The starting design was a nanobody that sat against a largely helical face of holo-[acyl-carrier-protein] synthase, held mainly by CDR1 and CDR2.

Target: MAIGVDIEDIERFKGKSEDFFNRVFTDLELEYCFKYSKPESHLAARFCAKEAVVKALTALDIENVSYKDIEVFHNEKHCPQIRILKPIDKNIIFQLSLSHDRTKAIAFVTAQEQ

Starting design: QLQLQESGPGLVKPSETLSLTCTVSGGSILGPRAAFGWIRQPPGKGLEWIGHIDPLWDPYYNPSLENRVTISVDTSKNQFSLKLSSVTAADTAVYYCARGSSEGPGGLLPDYRGQGTLVTVSS

Residues are numbered sequentially along each chain, not by an antibody scheme. All structures and outcomes came from computational prediction, and none was confirmed by experiment.

In CDR2, Asp54 and Asp58 formed salt bridges to a basic patch on the target, while Leu56 and Trp57 lay around the target's Phe20. In CDR1, Pro32 and Arg33 rested on the target's Val54. Binder Leu30 and framework Thr75 both met the target's Arg23.

## Design 1: D54E and W57E

Binder Asp54 had paired with target Arg12, and Trp57 had covered target Asp19, Phe20 and Arg23. Swapping both for glutamate was predicted to diminish binding sharply. No reliable pose emerged. A new acid beside target Asp19 may have been repelled, though either swap could have been responsible.

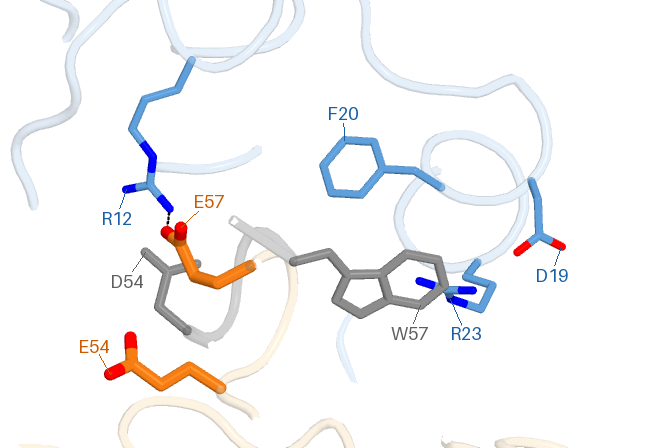
W57E and D54E near target Arg12, Asp19, Phe20 and Arg23, with old side chains gray, new ones orange and target residues blue. In every panel, a dashed line is a polar contact in that particular model; a bond that most other predictions lack is treated as absent in the text.

## Design 2: L30I and G31A

In CDR1, Leu30 had leaned on target Arg23, while Gly31 had no lasting contact. The pair came out ahead in the prediction and was carried forward. Ile30 still met Arg23, and Ala31 grazed target Tyr67. Replacing glycine may have steadied the loop, but neither swap was tested alone.

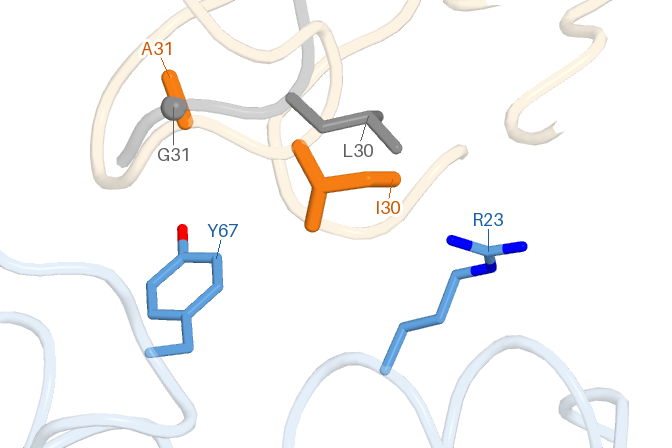
L30I and G31A with target Arg23 and Tyr67.

## Design 3: D58Y

Binder Asp58 had bridged target Arg12 and Lys16. With tyrosine there, the modelled interaction got much weaker than in the best design so far. The binder could not be placed confidently, probably because a neutral ring cannot replace an acid between two positive side chains.

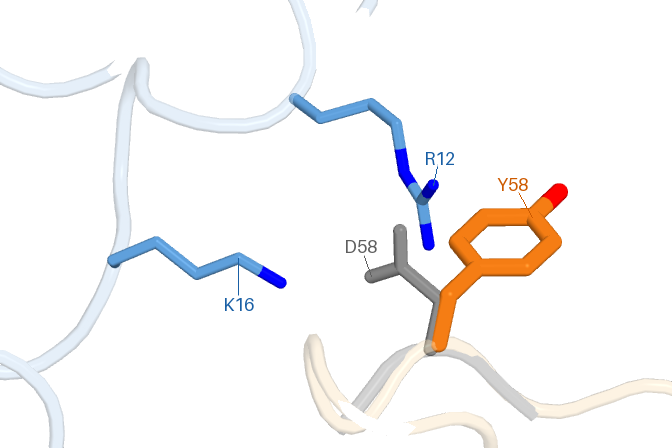
D58Y laid onto the earlier pose, beside target Arg12 and Lys16.

## Design 4: D54E and L56W

These swaps lengthened binder Asp54, a partner of target Arg12, and enlarged Leu56, which had nestled among target Arg12, Phe13, Phe20 and Phe47. The result was a predicted loss, with an uncertain pose. Tryptophan may have overfilled the pocket, or the longer acid may have misaligned the salt bridge.

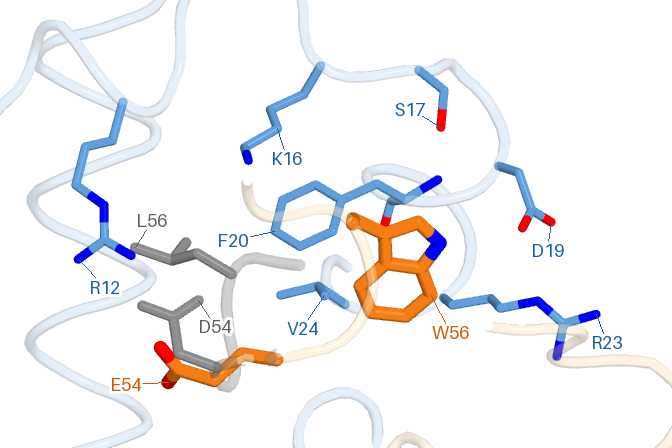
L56W and D54E overlaid on the earlier pose, near target Arg12, Lys16, Phe20 and Arg23.

## Design 5: P32Y and Y60W

Binder Pro32 had rested against target Val54, Ser66 and Tyr67, and Tyr60 had brushed target Arg12. This design was far inferior by the score and had no dependable pose. Crowding at the proline's site was plausible, although the tryptophan could also have contributed.

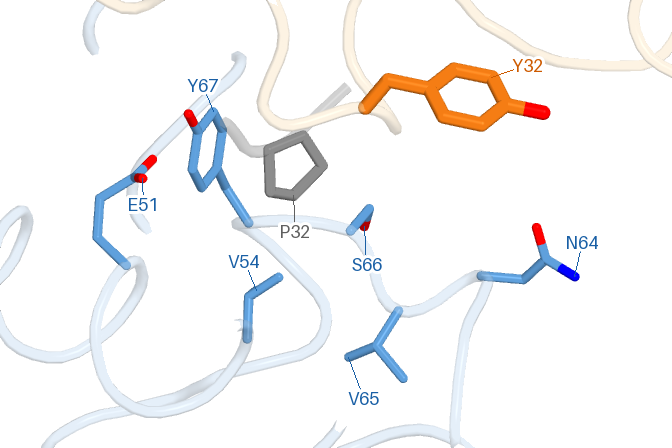
P32Y on the earlier pose, among target Glu51, Val54, Ser66 and Tyr67.

## Design 6: P32M and D58Y

Methionine replaced the binder proline beside target Val54, Ser66 and Tyr67, and tyrosine replaced the acid facing target Arg12 and Lys16. The design came out far behind in the prediction, its placement unresolved. D58Y had produced a large loss alone, so little could be inferred about methionine.

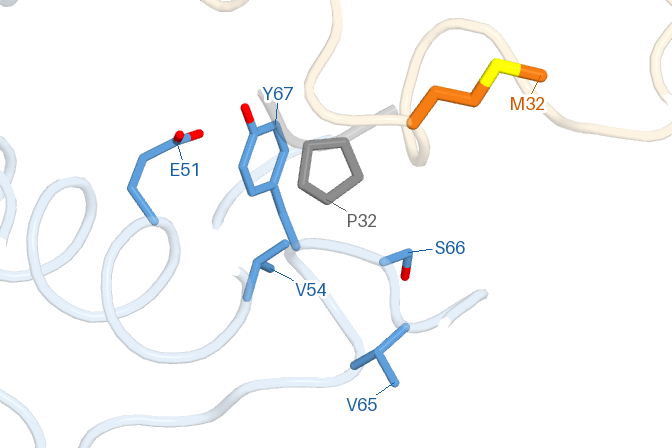
P32M superimposed on the earlier pose, with target Val54, Ser66 and Tyr67.

## Design 7: P32L and D54Y

Binder Pro32 had fitted against target Val54, Ser66 and Tyr67, while Asp54 had held target Arg12. Swapping both brought a large predicted loss, and no clear pose remained. Losing the proline's rigidity, the charge pair or both could have explained it.

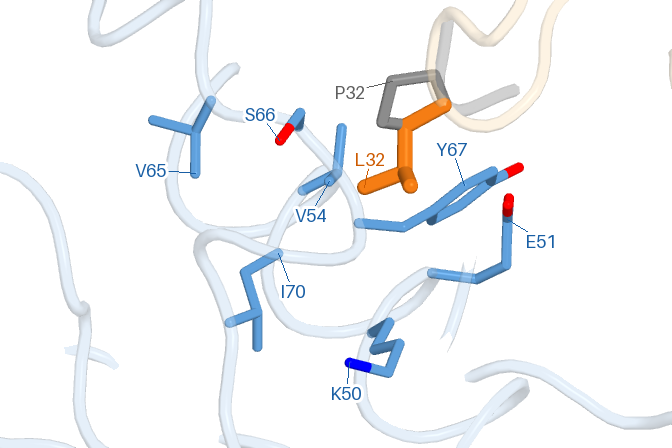
P32L set on the earlier pose, near target Lys50, Val54, Tyr67 and Ile70.

## Design 8: I30V and D58Y

Binder Ile30, which lay on target Arg23, was shortened, and Asp58, the partner of target Arg12 and Lys16, became tyrosine. The modelled interaction got far weaker, with no trustworthy pose. Removing the acid probably sufficed, leaving valine's effect unknown.

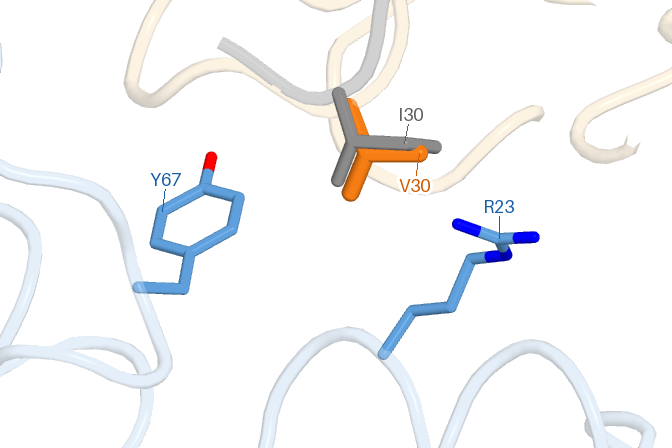
I30V beside target Arg23 and Tyr67.

## Design 9: P55L and D58W

Binder Pro55 had only skimmed target Phe20, Phe47, Glu51 and Tyr67, whereas Asp58 had made salt bridges to target Arg12 and Lys16. The swaps were predicted to diminish binding greatly, and the pose was uncertain. This again suggested a need for the acid, without isolating leucine's part.

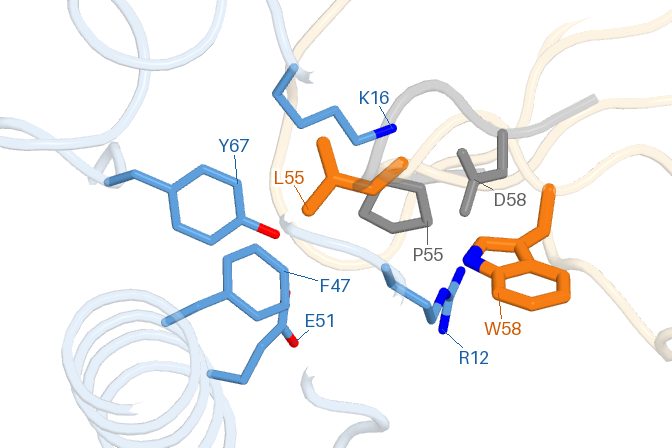
P55L and D58W with target Arg12, Lys16, Phe47, Glu51 and Tyr67.

## Design 10: W57L

Binder Trp57 had spread across target Asp19, Phe20 and Arg23. Leucine was predicted to boost binding and joined L30I and G31A in the best design so far.

Leu57 touched only Phe20. Elsewhere, binder Ile30 reached Phe20 too, and Ser28 and Arg33 gained hydrogen bonds to target Arg23 and Thr58, respectively. Binder Thr75 lost its contacts with Arg23, and Arg33 lost a backbone hydrogen bond to target Tyr67. A smaller, still hydrophobic side chain may have let CDR1 settle closer to the helix carrying Phe20.

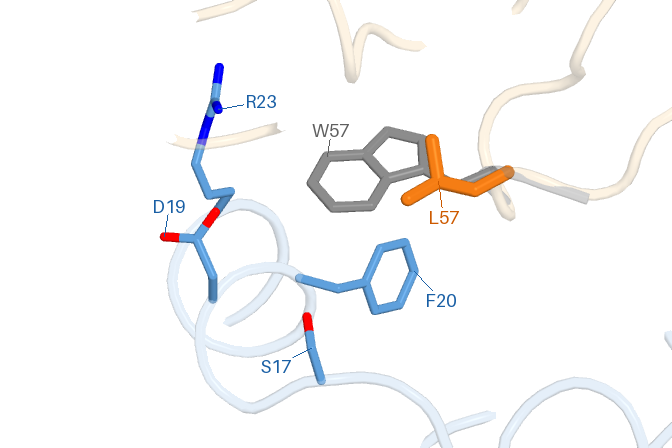
W57L near target Ser17, Asp19, Phe20 and Arg23.

## Design 11: P55W

Binder Pro55 by now rested on target Tyr67. With tryptophan, the design was far inferior by the score. Trp55 lay against target Phe47 instead, and binder Arg33 lost contact with target Val54. The bulky ring may have displaced the neighbouring CDR1.

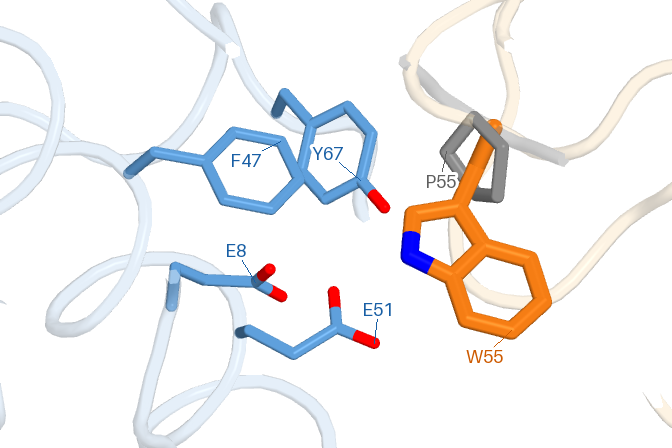
P55W among target Glu8, Phe47, Glu51 and Tyr67.

## Design 12: P55F and D58Q

These swaps changed the binder proline on target Tyr67 and the acid between target Arg12 and Lys16. A large predicted loss followed, without a reliable pose. Glutamine can hydrogen-bond but lacks charge, and phenylalanine adds bulk, so either could have hurt.

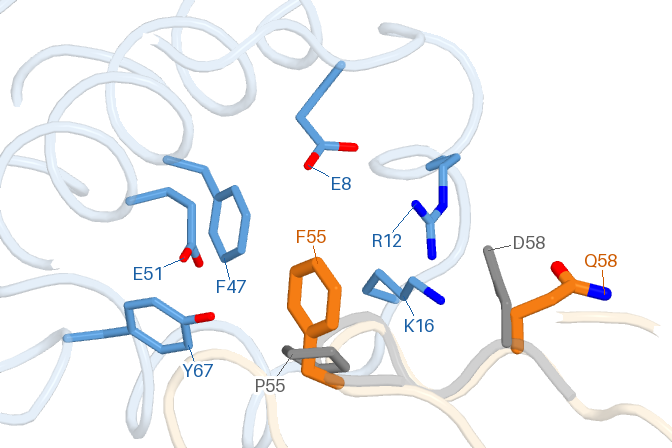
P55F and D58Q near target Arg12, Lys16, Phe47 and Tyr67.

## Design 13: L56E

Binder Leu56 had occupied the pocket lined by target Arg12, Phe13, Phe20 and Phe47. Glutamate made the modelled interaction much weaker and left the pose undetermined. Burying a charge among aromatic rings likely cost more than the nearby arginine could repay.

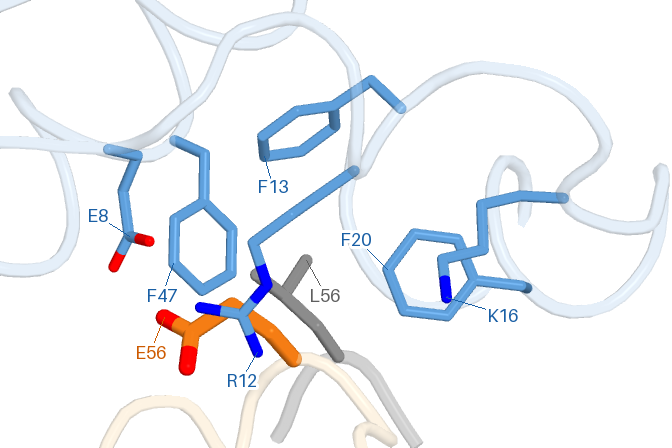
L56E laid onto the earlier pose, among target Arg12, Phe13, Phe20 and Phe47.

## Design 14: A31V and A34K

Binder Ala31 had lightly touched target Tyr67, and Ala34 had no consistent target contact. The design came out far ahead in the prediction, and both swaps were kept.

Val31 still only grazed Tyr67, and Lys34 found no steady partner. Binder Glu103 came near target Glu51, a normally unfavorable meeting of like charges. The contacts did not explain the gain, which may have reflected a change in loop shape from either swap.

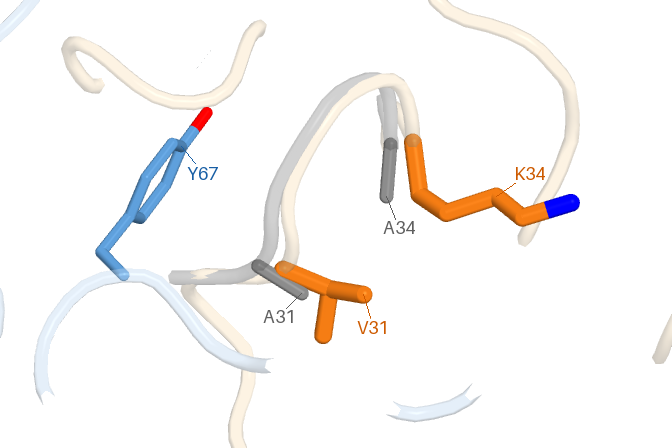
A31V and A34K with target Tyr67.

## Design 15: P32E and E103W

Binder Pro32 had sat against target Val54, Ser66 and Tyr67, and CDR3's Glu103 near target Glu51. The swaps were predicted to diminish binding severely, and no convincing pose was found. Although one acid was removed, another may have landed near Glu51 and spoiled the packing. Tryptophan's share could not be separated.

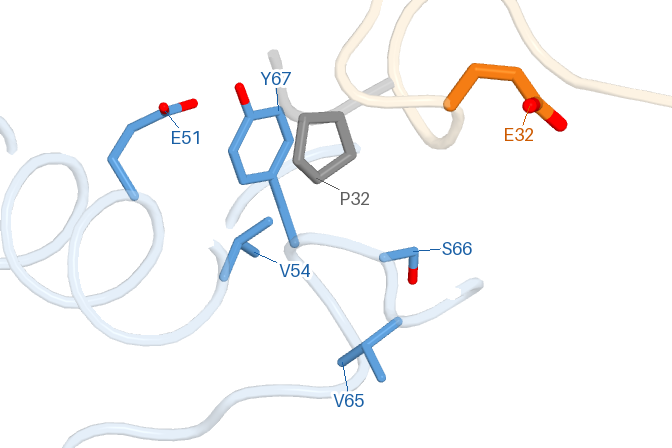
P32E overlaid on the earlier pose, beside target Glu51, Val54, Ser66 and Tyr67.

## Design 16: L56I

Binder Leu56 had contacted target Arg12, Phe13, Phe20 and Phe47, with a backbone hydrogen bond to Lys16. Isoleucine came out about level in the prediction and was not adopted. It kept all these contacts except Phe20, suggesting that the pocket tolerated another hydrophobic residue of the same size.

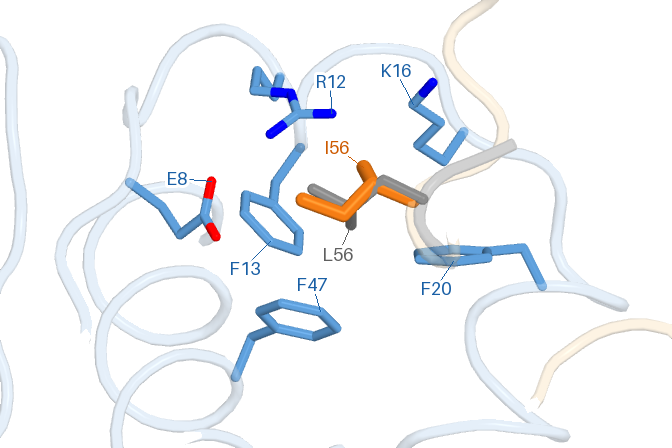
L56I among target Arg12, Phe13, Lys16, Phe20 and Phe47.

## What the predictions favored

Design 14 was the best overall and far superior to the start by the score. It carried L30I, G31V, A34K and W57L.

Final design: QLQLQESGPGLVKPSETLSLTCTVSGGSIIVPRKAFGWIRQPPGKGLEWIGHIDPLLDPYYNPSLENRVTISVDTSKNQFSLKLSSVTAADTAVYYCARGSSEGPGGLLPDYRGQGTLVTVSS

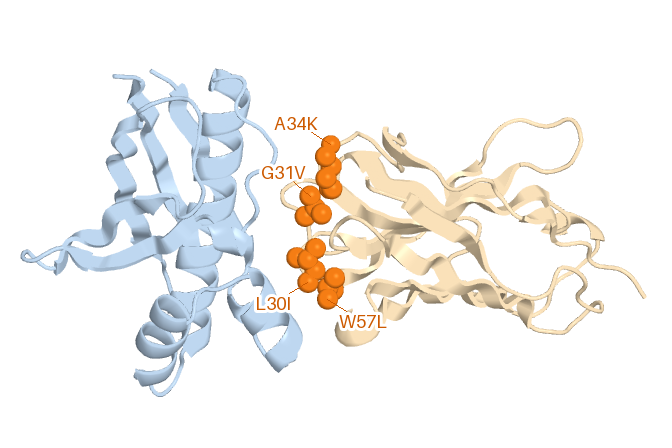
The final complex, with the target pale blue, the binder pale orange and side chains that differ from the start as orange spheres.

In its confidently modelled interface, CDR2 combined charge pairing with hydrophobic packing. The predictions favored aspartates at binder positions 54 and 58, facing the target's Arg12 and Lys16 patch, with the evidence clearest for 58. They also favored leucine or isoleucine at 56 in the phenylalanine pocket, and leucine at 57 on target Phe20.

Binder Ile30, Pro32 and Pro55 gathered around target Tyr67, while Arg33 engaged target Val54, Lys55 and Thr58. Binder Ser28, Thr75 and Asn78 made hydrogen bonds to target Arg23. Binder Val31 and Lys34 were favored as a pair despite little direct contact.

The predictions argued against neutralizing binder Asp58, putting an acid at 56 or placing a large ring at 55. Every design that replaced Pro32 or Asp54 also fell behind, though always with a second swap, so keeping both was the cautious choice.